Substitutions in a minibinder against a Streptomyces HEPN domain-containing protein

The target was a HEPN domain-containing protein from Streptomyces, possibly one domain of it: MAALRYVLDITQDDVNAALACVSQHARAEKAGSHAANLAFSLYTVAHSLGERIRTRLQLTAAGHHDHDTVVQLRNEWNDLMCCVEPWQGQELFDEQRFRTVEHTNEAGAAFRSYALSQARKFAAGTVAPPL

The starting design was an 86-residue minibinder: SREFREALFRFMQKEGPKSGLAAFLVELIFNVFNNSDDSDEQDRLMIRLLYNIVKGTKKEKDFKKFVKENYPFGDDDEDLEEELES

Structure prediction before any mutation:
């Protein structure tokens, strides 16, 4: 599979792969632990994004490629990529699919960079997630 | 409602987690839902997701109090109300 690069190349299979990645790793957390609670909340966010993306993909398949549809699809996909980032380098993390397709602005890019950094630290066990 | 979401955001900025996956998740939840459909269903989802983040921590009671004081529970919210009373 060629590396995913452009918003209109996103497929339902790409979305399903991202959701499977998050779901598998959420289920691997110890039931009842705080880590499991966080992972299931992350999965619920990812699933909500996946549902929104499915709707956008249906619109583009029907020929609706207007600016708003394309922009929302980019934003929703790139947010979904934030959800998979904690699992980078692990099982089901697909480096060819799990790529952002554009940055929306400097603030959005900065937020995603910060969020990914925090997620990586948690996945590596270097930052405990307490309140 | 947007008023509730703004109050919820301010509460989580002040009283919520400051680092780690929990802080990332709070920021992600607001990023994903902040400008979306302002339906009551979205508000309920945000409450449940944020509750999972604070559940079992010392901030759980403060979160429950905030929601009870600021969220206008209706007939459709019985399950959520019961969950927060537990």
């Amino acid at each position: 599979m060629a590396a995913l690069r452009y918003v209109l190349d996103i497929t339902q299979d790409d979305v399903n792969a991202a959701l499977a990645c998050v779901s598998q790793h959420a289920r691997a957390e110890k039931a009842g632990s705080h880590a499991a609670n966080l992972a299931f909340s992350l999965y619920t966010v990812a699933h909500s994004l996946g549902e929104r993306i499915r709707t956008r993909l249906q619109l583009t398949a029907a020929g609706h490629h207007d600016h708003d549809t394309v922009v929302q699809l980019r934003n929703e996909w790139n947010d979904l990529m934030c959800c998979v980032e904690p699992w980078q380098g692990q099982e089901l993390f697909d480096e060819q699919r799990f790529r952002t397709v554009e940055h929306t602005n400097e603030a959005g890019a900065a937020f995603r960079s910060y969020a990914l950094s925090q997620a990586r630290k948690f996945a590596a066990g270097t930052v405990a997630p307490p309140l | 409602s947007r008023e509730f979401r703004e109050a919820l955001f301010r509460f989580m900025q002040k009283e919520g987690p400051k680092s780690g996956l929990a802080a990332f998740l709070v920021e992600l939840i607001f990023n994903v839902f902040n400008n979306s459909d302002d339906s009551d269903e979205q508000d309920r989802l945000m409450i449940r997701l944020l509750y999972n983040i604070v559940k079992g921590t010392k901030k759980e009671k403060d979160f429950k109090k905030f929601v009870k004081e600021n969220y206008p529970f209706g007939d459709d919210d019985e399950d959520l109300e019961e969950e927060l009373e537990s």

The site was a mostly helical surface of the target. One stretch ran from H34 to R52, with L38, L42, V45 and L49 as its greasy residues, and beside it lay D79, the aromatic stretch from F111 to F122, and L131 in a loop. The binder met this surface mainly with its second and third helices.

All structures and affinity outcomes here were predictions, with no experimental measurements behind them. Each step made a substitution in the incumbent, the best design up to that point, and was compared with it.

Step 1. A22F put a large ring on the binder's second helix, where alanine had only grazed the target's L38. The variant scored far below the starting design, which remained the incumbent. The complex could no longer be modelled with confidence, so no new contacts could be assigned. A plausible inference is that the position had little spare room: a residue that makes little contact does not necessarily face an empty pocket.

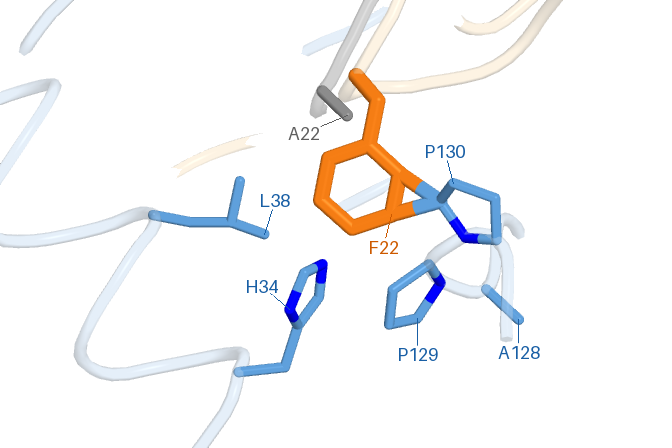
The binder's A22F substitution near target residues H34, L38, A128, P129 and P130, with the old side chain gray, the new one orange and the target's residues blue. In every panel, a dashed line is a polar contact in that particular model; the text counts only contacts that most of the models share.

Step 2. L25F replaced a leucine on the same helix that rested against the target's L38, S41 and L42. Predicted affinity decreased sharply, and the substitution was dropped. Again no reliable binding arrangement emerged. Both side chains are hydrophobic, so the likelier difficulty was shape, with a broad, rigid ring asked to occupy a leucine's space.

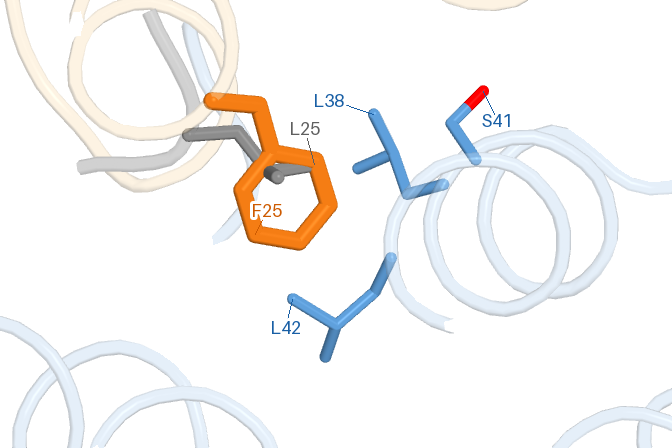
L25F in the binder, shown with the target's L38, S41 and L42.

Step 3. L21F made the same exchange one turn earlier, at a leucine that leaned on the target's F122. This variant scored above the starting design and became the incumbent. The new ring kept F122 and also reached the target's L38, P86, Q118 and A119. Nearby, the binder's F24 gave up target C82 for Y114 and Q118, and the binder's L28 gained target F111. Leucine had probably underfilled a largely nonpolar hollow, which the ring could span from one side to the other.

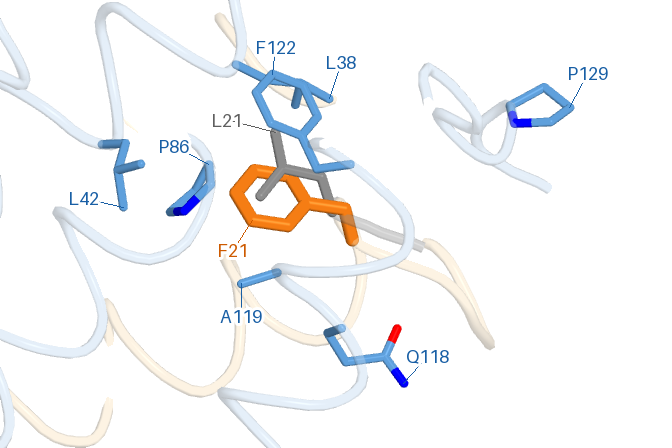
L21F in the binder, surrounded by the target's L38, L42, P86, Q118, A119, F122 and P129.

Step 4. A23W, made with F21 now in place, enlarged an alanine that had only brushed the target's Y114. Predicted affinity was essentially unchanged, so the incumbent stood. Tryptophan, for all its size, also did no more than brush Y114. The position probably pointed past the target, where extra bulk could be accommodated but buried little surface.

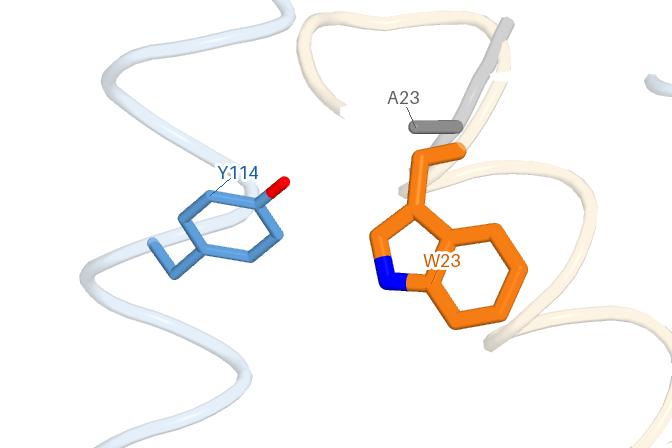
A23W in the binder, beside the target's Y114.

Step 5. V32Y changed a valine that lay against the target's V45 and L49 and whose backbone formed a hydrogen bond to target R52. The result scored below the incumbent and was set aside. Tyrosine kept target L49 and the backbone bond, lay along R52, E76 and D79, and hydrogen-bonded to D79, but it lost V45. Contacts shifted farther along the helix too: the binder's F21 lost target L38, and its F24 traded Y114 and Q118 for C82. The new polar contacts apparently did not repay the disturbance to the hydrophobic fit.

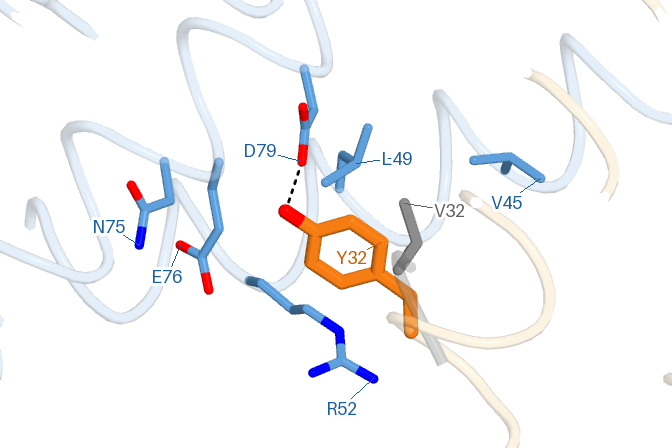
V32Y in the binder, with the target's V45, L49, R52, N75, E76 and D79.

Step 6. I53L moved a methyl branch in a residue of the binder's third helix. The isoleucine had touched the target's L38 and made a backbone hydrogen bond to target H34. Predicted affinity decreased, and isoleucine was retained. Leucine still met L38, but the bond to H34 was gone, and contacts gained by the binder's E27 and T57 did not compensate. Isoleucine branches right next to the backbone, and that shape may have helped seat the helix against H34.

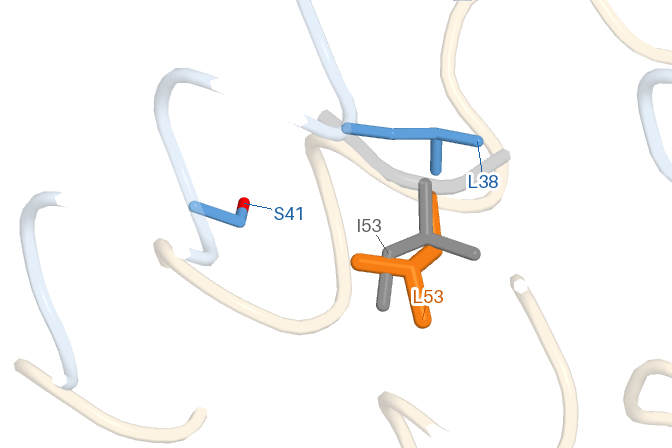
I53L in the binder, next to the target's L38 and S41.

Step 7. L25F was made again, this time in the design carrying F21, where the leucine contacted the target's L38 and L42. It scored far below the incumbent and was discarded. This time contacts could be read, and the ring touched target L38, S41, L42 and V45. However, the binder's F21 lost target P86, its F33 lost target S48, and its L49 lost a backbone hydrogen bond to target S41. The ring seemed to gain its own contacts by displacing its neighbours, consistent with the shape problem suspected in step 2.

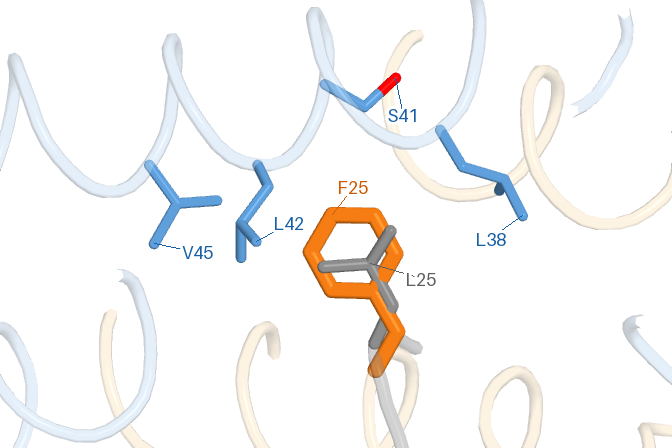
L25F in the F21-containing binder, with the target's L38, S41, L42 and V45.

Step 8. N31R lengthened and charged a residue on the second helix whose amide had hydrogen-bonded to the target's D79. Predicted affinity increased, and L21F/N31R became the incumbent. Arginine formed a salt bridge with D79 and lay against both that residue and target F111. The binder also gained a backbone hydrogen bond from F24 to target Y114, along with contacts from E27 to Y114 and from T57 to target L131. Arginine probably suited this spot because its positive tip could pair with the acid while its long side chain covered part of an aromatic ring.

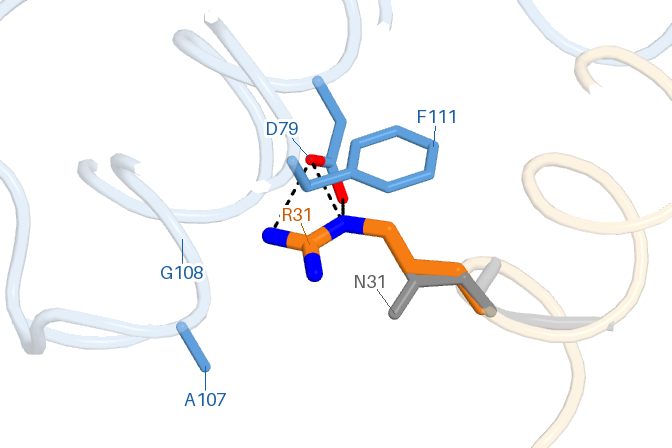
N31R in the binder, facing the target's D79, A107, G108 and F111.

Step 9. E27P placed proline within the second helix, at a glutamate that rested on the target's Y114. The variant scored below the incumbent and was not kept. Proline touched target F111 instead, and although the binder's F21 gained target L42, the backbone hydrogen bond between binder F24 and target Y114 disappeared. Proline lacks the amide hydrogen needed for regular helical bonding, so it probably distorted the helix that carried much of the interface.

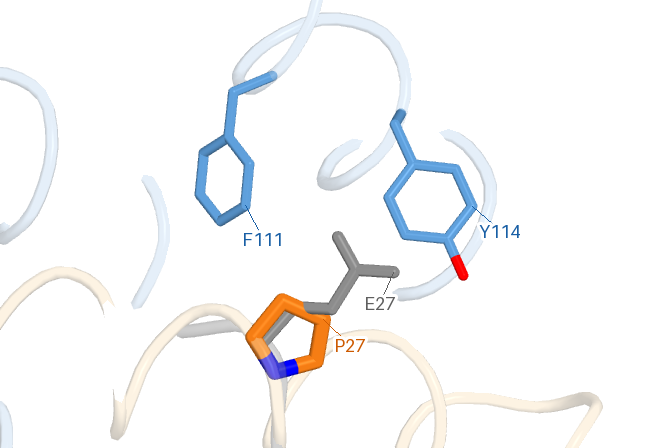
E27P in the binder, near the target's F111 and Y114.

Step 10. E27D shortened the same glutamate beside target Y114 while preserving its charge. The two designs scored about level, and glutamate stayed. Aspartate remained against Y114 and added a hydrogen bond to it, while the binder's T57 lost target L131. If this position was partly exposed, the new bond may merely have replaced one with water, for little net benefit.

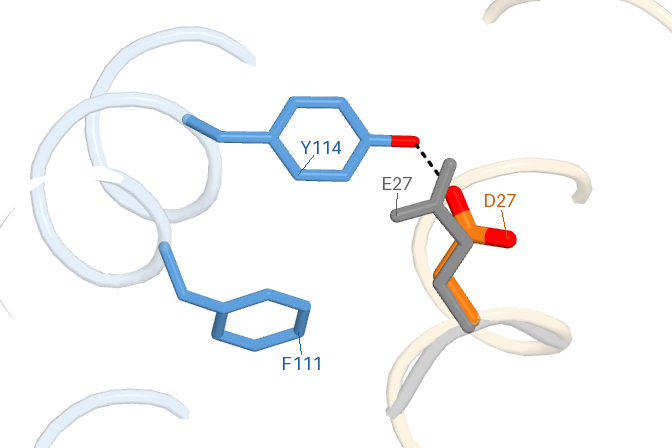
E27D in the binder, with the target's F111 and Y114.

Step 11. I53M offered a flexible, unbranched side chain in place of the isoleucine that touched target L38 and bonded through its backbone to target H34. Predicted affinity decreased, leaving the incumbent in place. Like leucine, methionine kept L38 but lost the H34 bond, and the binder's T57 also parted from target L131. With different hydrophobic replacements giving up the same bond, isoleucine's particular shape looked more important than greasiness alone.

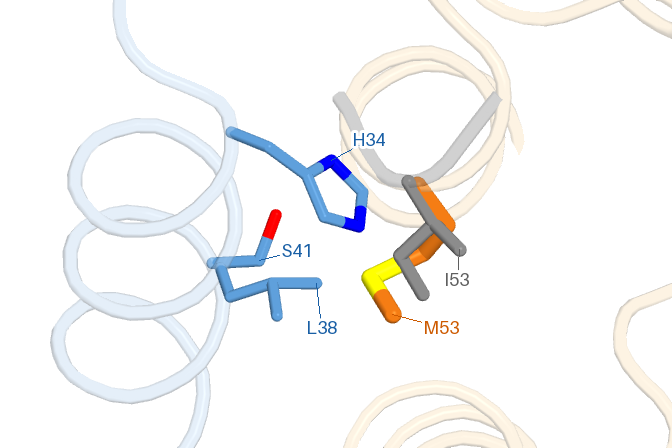
I53M in the binder, alongside the target's H34, L38 and S41.

Step 12. L28V trimmed a leucine on the second helix that bridged the target's V45 and F111. It scored far below the incumbent and was rejected. Valine still touched F111 but no longer reached V45, and no other contacts changed. The shorter side chain probably left a gap in the middle of the hydrophobic interface, and valine's weaker preference for helices may have added to the cost.

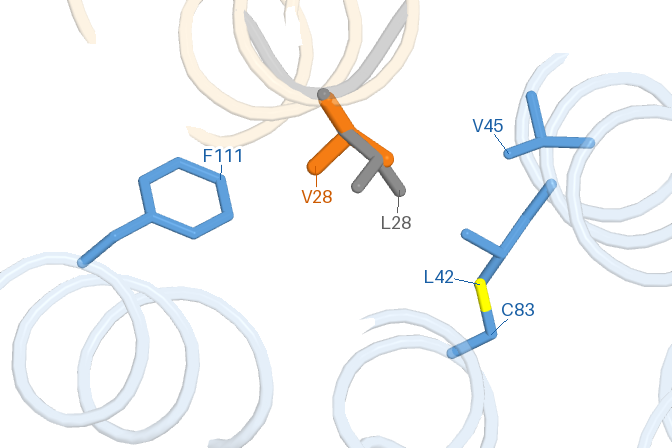
L28V in the binder, among the target's L42, V45, C83 and F111.

Step 13. R48K exchanged one positive residue for another on the binder's third helix, where arginine had only marginal contact with the target's S41. There was no appreciable change in predicted affinity, and arginine was kept. Lysine made no consistent contact with the target, which suggested that the original touch had contributed little.

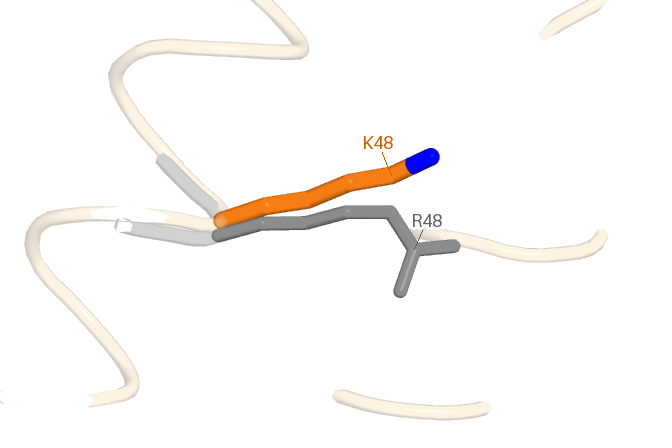
R48K in the binder, with no target residue close enough to be drawn.

Step 14. K55E reversed the charge of a binder loop residue that had skimmed the target's H34 and N37. The variant scored on a par with the incumbent and was not adopted. Glutamate hydrogen-bonded to N37, and the binder's N52 gained a backbone hydrogen bond to the same target residue. These bonds at the rim probably earned about as much as they cost in lost hydration and loop freedom.

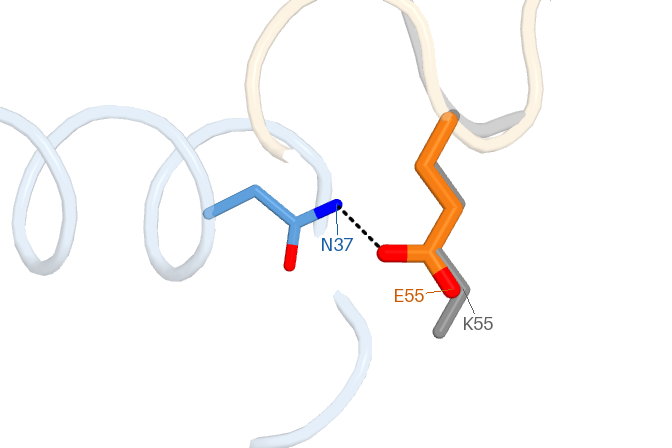
K55E in the binder, beside the target's N37.

Step 15. E27K reversed the charge of the glutamate lying on the target's Y114. Predicted affinity held roughly steady, so the incumbent was unchanged. Lysine rested on Y114 much as glutamate had. Since glutamate, aspartate and lysine all fared alike, charge seemed unimportant here, and the loss with proline was more readily explained by its backbone.

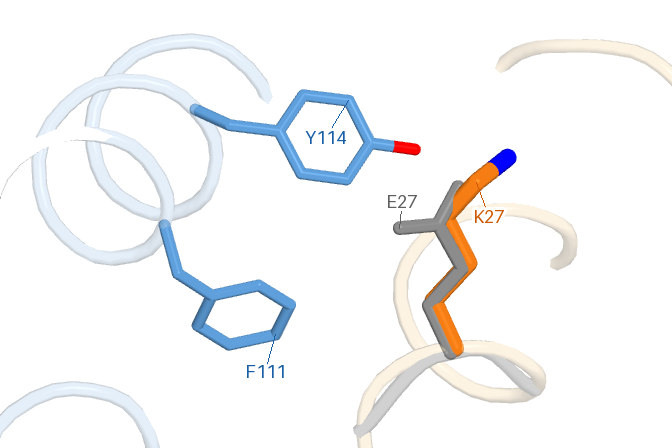
E27K in the binder, near the target's F111 and Y114.

Step 16. T57V swapped a hydroxyl for a methyl group in a binder loop residue that contacted the target's L131. The scores were about the same, and threonine remained. Valine touched the neighbouring target P130 instead, and the binder's F21 picked up target L42. One peripheral contact had apparently been exchanged for another of similar worth.

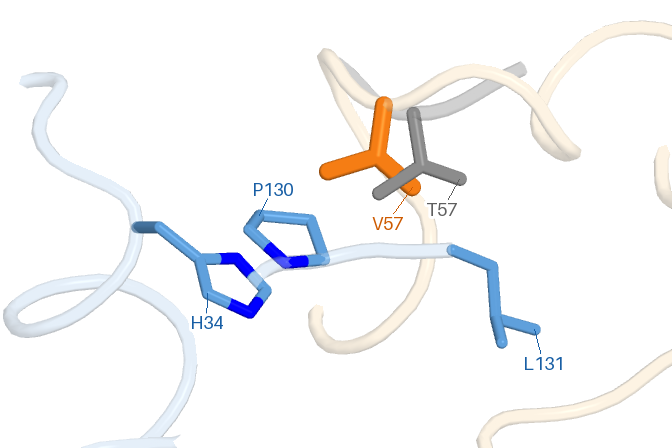
T57V in the binder, with the target's H34, P130 and L131.

The best design overall was L21F/N31R. It scored far above the starting design, and its interface was modelled with confidence. Its sequence was: SREFREALFRFMQKEGPKSGFAAFLVELIFRVFNNSDDSDEQDRLMIRLLYNIVKGTKKEKDFKKFVKENYPFGDDDEDLEEELES

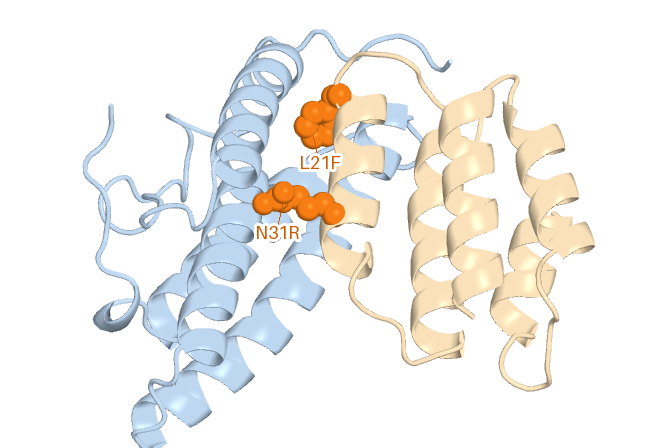
The whole final complex, with the target pale blue, the binder pale orange and the side chains that differ from the start, F21 and R31, as orange spheres.

Against this target, the predictions favored a closely fitted hydrophobic face on the binder's second helix. Position 21 did best with an aromatic ring reaching the target's L38, P86, Q118 and F122. Position 25 favored leucine against target L38 and L42, position 28 a leucine long enough to span target V45 and F111, and position 32 a compact valine against target V45 and L49. Beside this strip, position 31 favored arginine, pairing with target D79 and covering F111. On the third helix, isoleucine was preferred at 53, where it met target L38 and its backbone bonded to H34. The binder's F24, F33, L49 and N52 also contacted the target, but were never varied, so their preferences remained untested.

The predictions argued against aromatic bulk at binder positions 22, 25 and 32, a shorter side chain at 28, leucine or methionine at 53, and proline at 27. Positions 23, 48, 55 and 57 tolerated the substitutions tried, as did 27 with either charge, but none of these improved predicted affinity. Extra hydrogen bonds at the rim counted for little; the modelled gains came where a side chain filled available space or brought a complementary charge while leaving the surrounding fit largely intact.